The target, a DUF3192 domain-containing protein from Piscinibacter gummiphilus: MTAALLAALLTACATGANEVSLAQLAKENQANVGQLAIGADRAQTMALMGTKTAKTRDGLVTNPFRTEAFKDAKGARYEIHYYVVAPNRKFQTLKQGQMTPLVFKNDTLVGWGDEALQQAKSVQPGAAR

The starting binder, a nanobody: QVQLVESGGGLVQAGGSLRLSCAASGSSLRISVAGWYRQAPGKQREVVATSFSGGGALYADSVKGRFTISRDNDKNTVDLQMNNLKPEDTADYYCRATFQPSPFSVSKYWGQGTQVTVSS

Predicted complex (target, then binder):
């Protein structure tokens, strides 16, 4: 019993460090977006953004929350990571406008936010209207 | 052309300190992302610390609390303060810097390296 209690305390500390409220996760994500720089690779960017999670009534929110990928006509690989930055506090329901997109071109961070997303989408085959 | 020049390496006793400096020349652009990497004999090169121009910093777990990365935008330099050095910190240390010459465009450079030896 004594050893199990010690192991449980160590596990709880590790779990508590990685799992936070949705509001805290969004606040940290917003702050970390403000510390980014163009030219970081994907691994450096993901390390800065961190891997904390939040439980919600609609499921688990992770960092990044959503990803997508495509190639442009010249073969450059784009990857877009979405991070929750502004949850709907009244109902804790996630909507698309509550996320910040981070745009990678060939594994290099080239922009973030709605303008960068629109620019990346403009080169996606079959997505432009 | 951009060149990165490291300085500040040398021999130091365990528990001592060194400050490495990486200076960028040949460009008026400010460093966007900079990092210090190291490679010990027979091992793969590993990241030690990363500085983002937006203010973010990352450290390898083995150096947290002992090493501090800092930058000087006026001199276009990135420094690594290394305190409480251990024999395990012995390695060649390399600077890497990334620049953004235009939107959606980046360029990346490596320095030539500086040797750090920590004697026990």

Numbering runs sequentially along each chain and follows no antibody scheme. The site centers on a target loop from Ala37 to Asp41, flanked by helices carrying Gln35, Gln44, Ala47 and Leu48, with Thr108 on a nearby strand. At the start, the binder's CDR1 and CDR3 meet the loop, while CDR2 lies against the helices.

Every structure and every change in binding here is computed rather than measured. Each round modifies the parent sequence, the best design so far.

## Round 1: V33N and L58V

Binder Val33, in CDR1, rests on the target's Ala37, Gly39 and Ala40, while Leu58, in CDR2, covers target Gln44, Ala47 and Leu48. Is V33N with L58V an upgrade for binding?

Yes, it's a predicted upgrade, and both substitutions carry forward. The binder shifts: its Asn33 hydrogen-bonds to the target's Ile38 backbone, and its Val58 keeps Ala47 and Leu48. Binder Tyr37 and Thr50 settle against target Gln44, and Tyr37 bonds to Asp41, although binder Ser32 and Gly56 lose hydrogen bonds. The shorter side chain at 58 may permit this reseating.

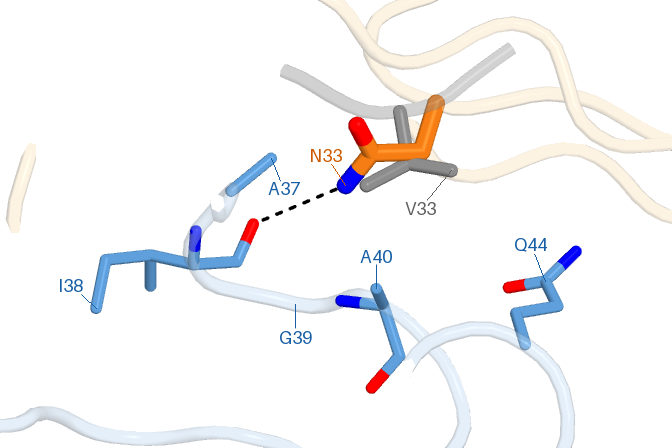
V33N beside target Ala37 to Ala40, with the old side chain gray, the new one orange and target residues blue. Dashes in these pictures mark polar contacts in a single prediction; some don't hold up in repeat predictions, and the text doesn't count them.

## Round 2: R96V and K108F

In CDR3, Arg96 and Lys108 both form salt bridges with target Asp41, and the lysine also hydrogen-bonds to target Thr108. What is your verdict on R96V with K108F: tighter, looser or the same?

Far looser, by prediction, so the parent sequence stays. No reliable bound structure emerges, plausibly because two hydrophobic side chains leave Asp41 without its positive partners.

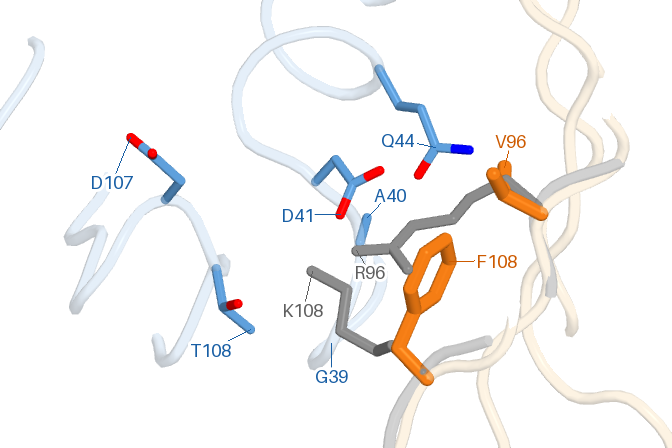
R96V and K108F near target Asp41 and Thr108, laid onto the parent's pose.

## Round 3: N33F and T98K

Binder Asn33 bonds to the backbone of target Ile38, and Thr98, in CDR3, grazes target Gly39. If the parent sequence acquires N33F and T98K, which way does binding move?

Sharply downward, the prediction says, and the pair is dropped. The binder cannot be placed with confidence. Two larger side chains may crowd the target loop, though neither can be blamed alone.

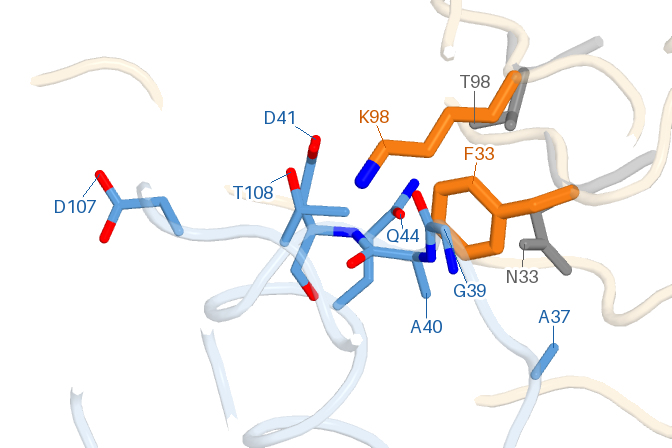
N33F and T98K laid onto the parent's pose, near target Gly39, Ala40 and Asp41.

## Round 4: N33V

N33V by itself trades the binder's asparagine, bonded to the target's Ile38 backbone, for the original valine. Does this variant bind less or more avidly?

More avidly, as modelled, and it becomes the parent sequence. Val33 sits against target Ala40, suggesting that a small nonpolar contact is worth more here than that hydrogen bond. Only L58V now differs from the start, so it earns the credit for the progress so far.

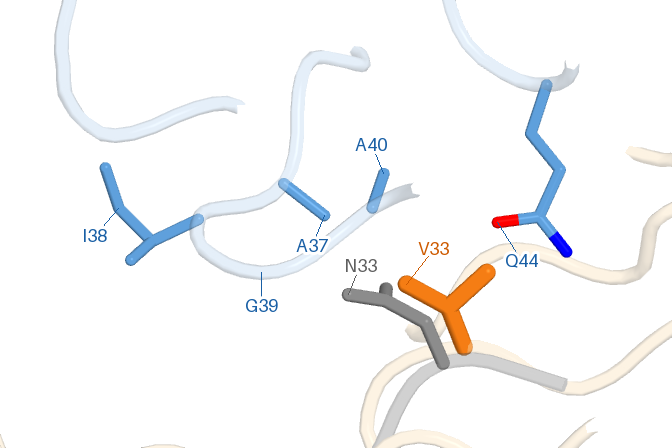
N33V beside target Ile38, Gly39 and Ala40.

## Round 5: G56S and R96K

Gly56, in CDR2, just brushes target Gln35, while binder Arg96 pairs with target Asp41. Do G56S and R96K together make an upgrade?

No, they make a large predicted downgrade and are discarded. Yet Ser56 hydrogen-bonds to Gln35, and Lys96 keeps the salt bridge. Elsewhere, binder Lys108 loses its bond to the target's Gly39 backbone, while binder Tyr37 gains one to Gln44. These contacts do not explain so large a fall.

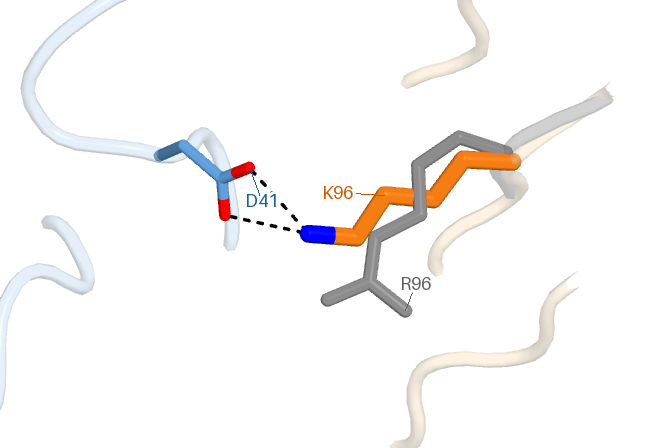
R96K beside target Asp41, with the parent laid onto the new pose.

## Round 6: T98A and V106A

In CDR3, Thr98 and Val106 both touch target Gly39, and the threonine hydrogen-bonds to its backbone. Is binding tighter, looser or the same with T98A and V106A?

About the same, as computed, and the parent sequence is retained. Ala98 still touches Gly39, while Ala106 only skims the target. Binder Tyr37 loses contacts, but binder Ser32 regains its bond to target Ile38 and Val33 covers more of the loop, which may compensate.

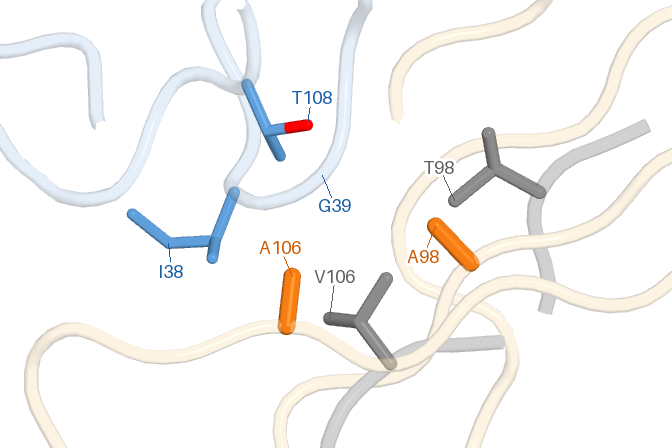
T98A and V106A near target Ile38, Gly39 and Thr108.

## Round 7: T50R

Thr50, in CDR2, lies against target Gln44. Suppose the parent sequence takes on T50R: where does binding go?

Steeply downward in the prediction, with no convincing complex, so threonine stays. This substitution stands alone, and the likely reason is that a long, charged arginine cannot fit where a compact threonine meets the helix.

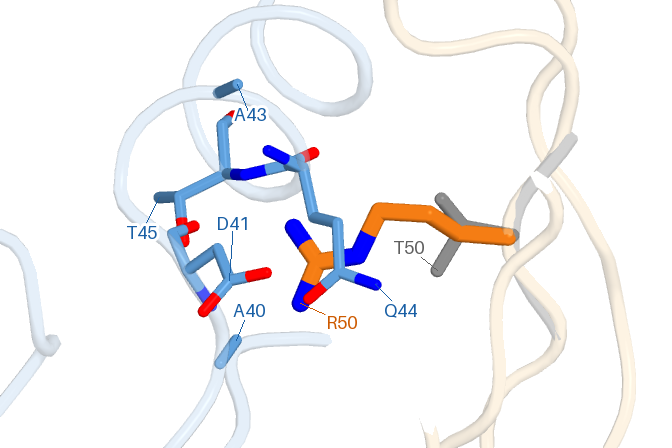
T50R near target Ala43 and Gln44, superimposed on the parent's pose.

## Round 8: G35R and V106I

Gly35, in CDR1, makes faint contact with target Gln44, and binder Val106 leans on target Gly39. Would you expect G35R with V106I to bind less or more avidly?

Much less avidly, by prediction, and neither is kept. The docking becomes uncertain. Since isoleucine adds only one carbon, the likelier suspect is arginine in a space that held no side chain.

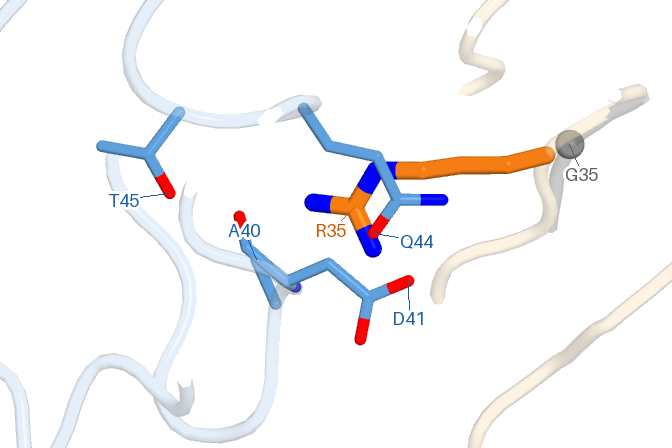
G35R near target Asp41 and Gln44, laid onto the parent's pose.

## Round 9: R96A and T98N

Binder Arg96 forms a salt bridge with target Asp41, and binder Thr98 bonds to the target's Gly39 backbone. Is R96A with T98N an upgrade?

No, it's a severe computed downgrade, and the parent sequence stands. Ala96 makes no lasting contact, and Asn98 touches Gly39 without the hydrogen bond. Binder Lys108 also leaves target Asp41 and Thr108 for Gln44. Losing both salt bridges probably accounts for much of the damage.

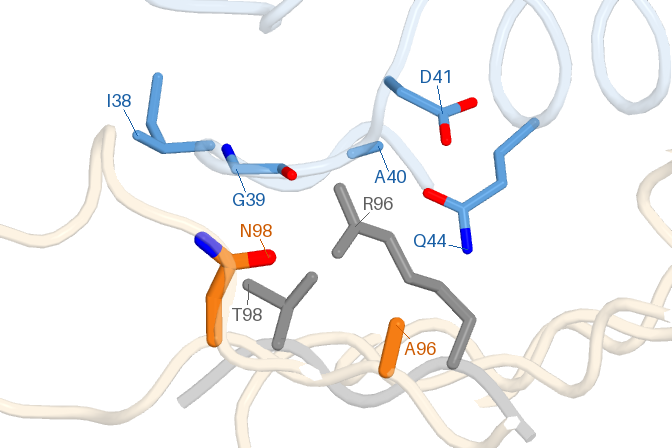
R96A and T98N near target Gly39 and Asp41.

## Round 10: V33M and R96P

The binder's Val33 rests on target Ala40, and its Arg96 pairs with Asp41. What is the verdict on V33M with R96P?

Much looser, as modelled, so both are set aside. Neither new residue holds a contact, and binder Lys108 loses its bond to target Thr108, although binder Phe104 reaches target Val110 and Gln119. Proline removes a positive charge and may also distort the base of CDR3.

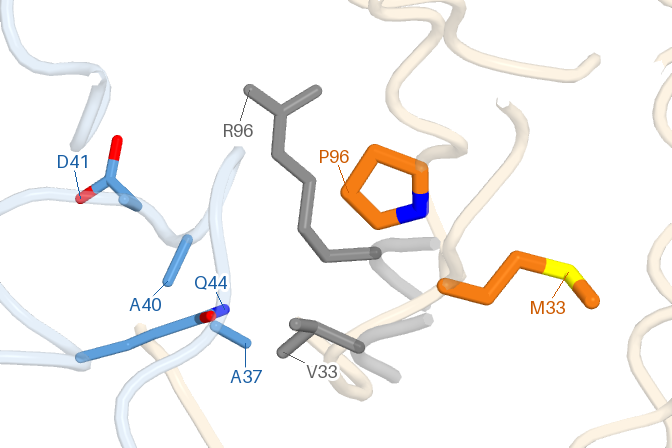
V33M and R96P near target Ala40 and Asp41.

## Round 11: V33D and F52E

Binder Val33 touches target Ala40, while Phe52, in CDR2, lies across target Gln44 and Leu48. If we introduce V33D and F52E, in which direction does binding move?

Far downward, by computation, and the pair is rejected. The binder adopts a different pose, with neither carboxylate steadily engaged. Negative charges probably suit these largely nonpolar contacts poorly, especially with target Asp41 nearby.

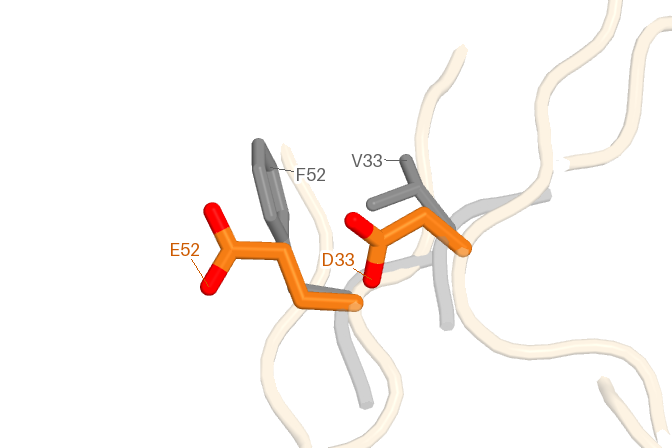
V33D and F52E, with the parent laid onto the new pose and no target residue close enough to draw.

## Round 12: F52K and K108A

Binder Phe52 covers target Gln44 and Leu48, and binder Lys108 ties together the target's Gly39 backbone, Asp41 and Thr108. Can you tell whether F52K with K108A binds less or more avidly?

Far less avidly is the prediction, and the parent sequence is unchanged. There is no trustworthy complex to inspect, but giving up an aromatic contact and a polar network at once presumably weakens both sides of the interface.

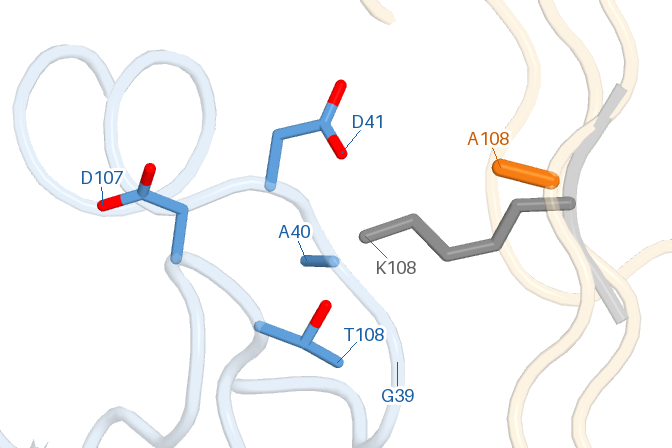
K108A near target Gly39, Asp41 and Thr108, superimposed on the parent's pose.

## Round 13: A57T

Ala57, in CDR2, has no consistent contact with the target. Is A57T an upgrade?

No, it's a sideways move in predicted binding, and alanine stays. Threonine finds no steady partner either, so its extra atoms seem neither to help nor to interfere.

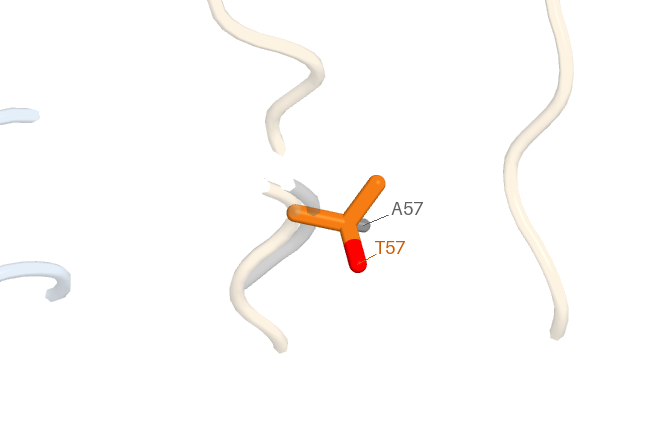
A57T, with no target residue close enough to draw.

## Round 14: V33Y and K108W

Binder Val33 sits on target Ala40, while binder Lys108 bonds to target Gly39, Asp41 and Thr108. Your verdict on V33Y with K108W: tighter, looser or the same?

Roughly the same, as predicted, so the parent sequence remains. Trp108 merely rests on Gly39, but Tyr33 spreads along the target loop and hydrogen-bonds to both the backbone and side chain of Asp41. The tyrosine may make up for the lost lysine bonds. Position 33 can evidently hold a large ring in this setting.

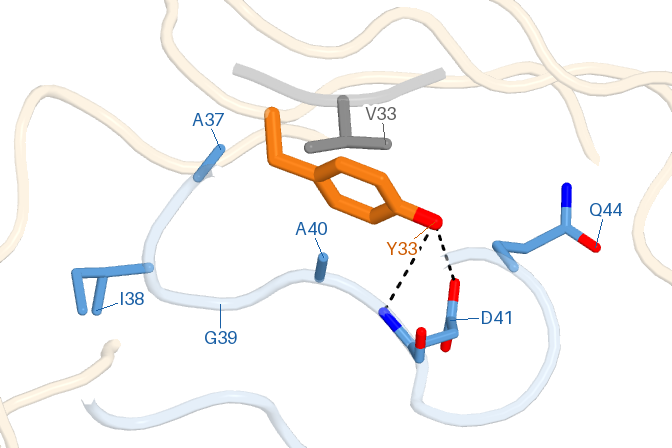
V33Y beside the target loop from Ala37 to Asp41.

## Round 15: A34G and G56R

Ala34, in CDR1, has no stable target contact, and binder Gly56 only grazes target Gln35. Imagine the parent sequence with A34G and G56R: which way does binding move?

Upward, the prediction says, and both join the parent sequence. Arg56 hydrogen-bonds to target Asn32 and Gln35 and lies against Gln35 and Leu48, while Gly34 still makes no steady contact. The arginine's reach is the likelier cause, though an indirect effect of glycine cannot be excluded.

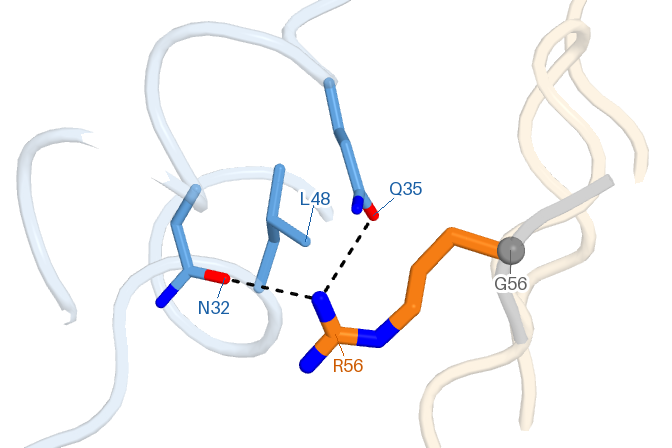
G56R beside target Asn32, Gln35 and Leu48.

## Round 16: V33W and R56Y

Binder Val33 touches target Ala40, and binder Arg56 now engages target Asn32, Gln35 and Leu48. Does a variant with V33W and R56Y bind less or more avidly?

Much less avidly, as computed, and it is dropped. No dependable pose appears. Tryptophan may fit poorly where tyrosine was accommodated, or the ring at 56 may disrupt the helix contact; this pair cannot tell us which.

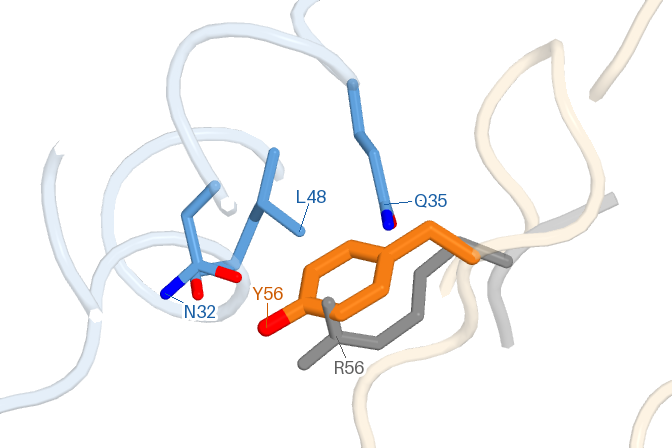
R56Y near target Asn32, Gln35 and Leu48, laid onto the parent's pose.

## Round 17: R56H

Binder Arg56 hydrogen-bonds to target Asn32 and Gln35 and touches Leu48. Is R56H alone an upgrade?

No, it's a predicted sideways move, and arginine is retained. His56 rests on Gln35 without either hydrogen bond, which suggests that those bonds contribute less than their appearance implies.

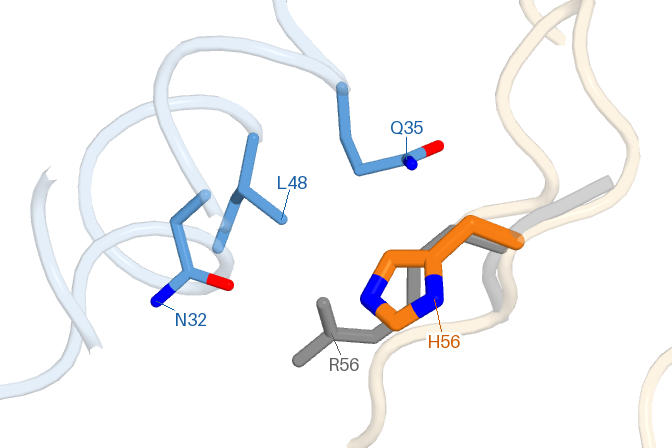
R56H beside target Asn32, Gln35 and Leu48.

## Round 18: R96E and K108M

Binder Arg96 and Lys108 share target Asp41, with the lysine also bonding to target Gly39 and Thr108. What verdict do you give R96E with K108M?

Far looser, as modelled, with no credible bound arrangement, and neither is adopted. One positive charge is removed and the other reversed, probably turning attraction to Asp41 into repulsion.

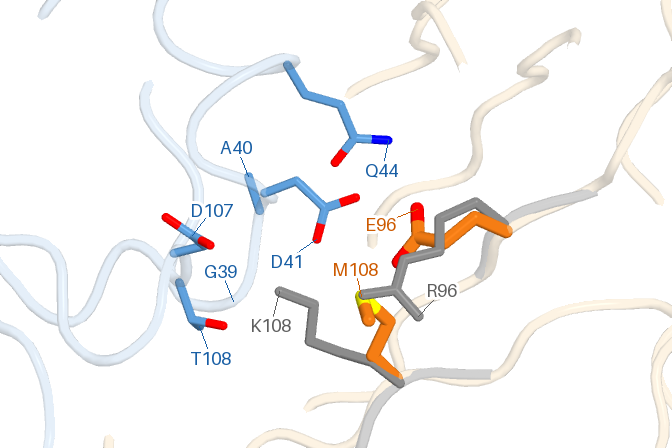
R96E and K108M near target Gly39, Asp41 and Thr108, laid onto the parent's pose.

## What this target wants

The best design overall carries A34G, G56R and L58V: QVQLVESGGGLVQAGGSLRLSCAASGSSLRISVGGWYRQAPGKQREVVATSFSGGRAVYADSVKGRFTISRDNDKNTVDLQMNNLKPEDTADYYCRATFQPSPFSVSKYWGQGTQVTVSS

It is predicted to bind far better than the start, and its interface is modelled with confidence.

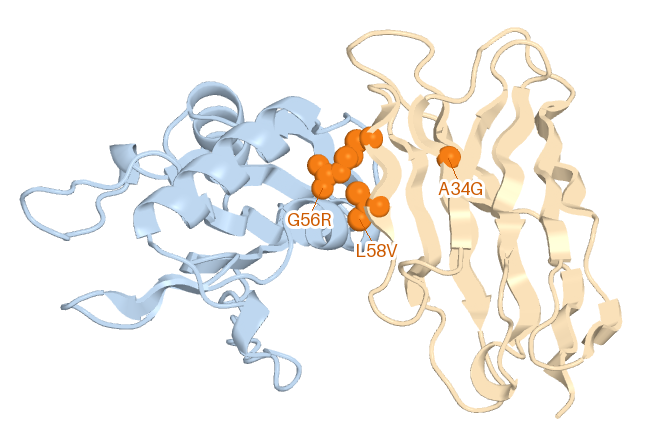
The final complex, with the target pale blue, the binder pale orange and the substitutions A34G, G56R and L58V as orange spheres.

The predictions favor positive partners for target Asp41, supplied by binder Arg96 and Lys108 and supported by a hydrogen bond from framework Tyr37. Every variant lacking Arg96 fares far worse, even with lysine there, although each carries a second substitution. Replacing Lys108 is tolerated only in the variant where Tyr33 also bonds to Asp41.

Against the target's helices, they favor compact Thr50, aromatic Phe52 and valine over leucine at binder position 58. At 56, arginine and histidine serve about equally alongside Gly34. Against the loop, binder Val33 is preferred to asparagine, while Thr98 and Val106 can shrink together to alanine at little predicted cost.

They argue against arginine at binder position 50 and, less directly because those substitutions come in pairs, against arginine at 35, a charge at 52, or an acid at 33 or 96.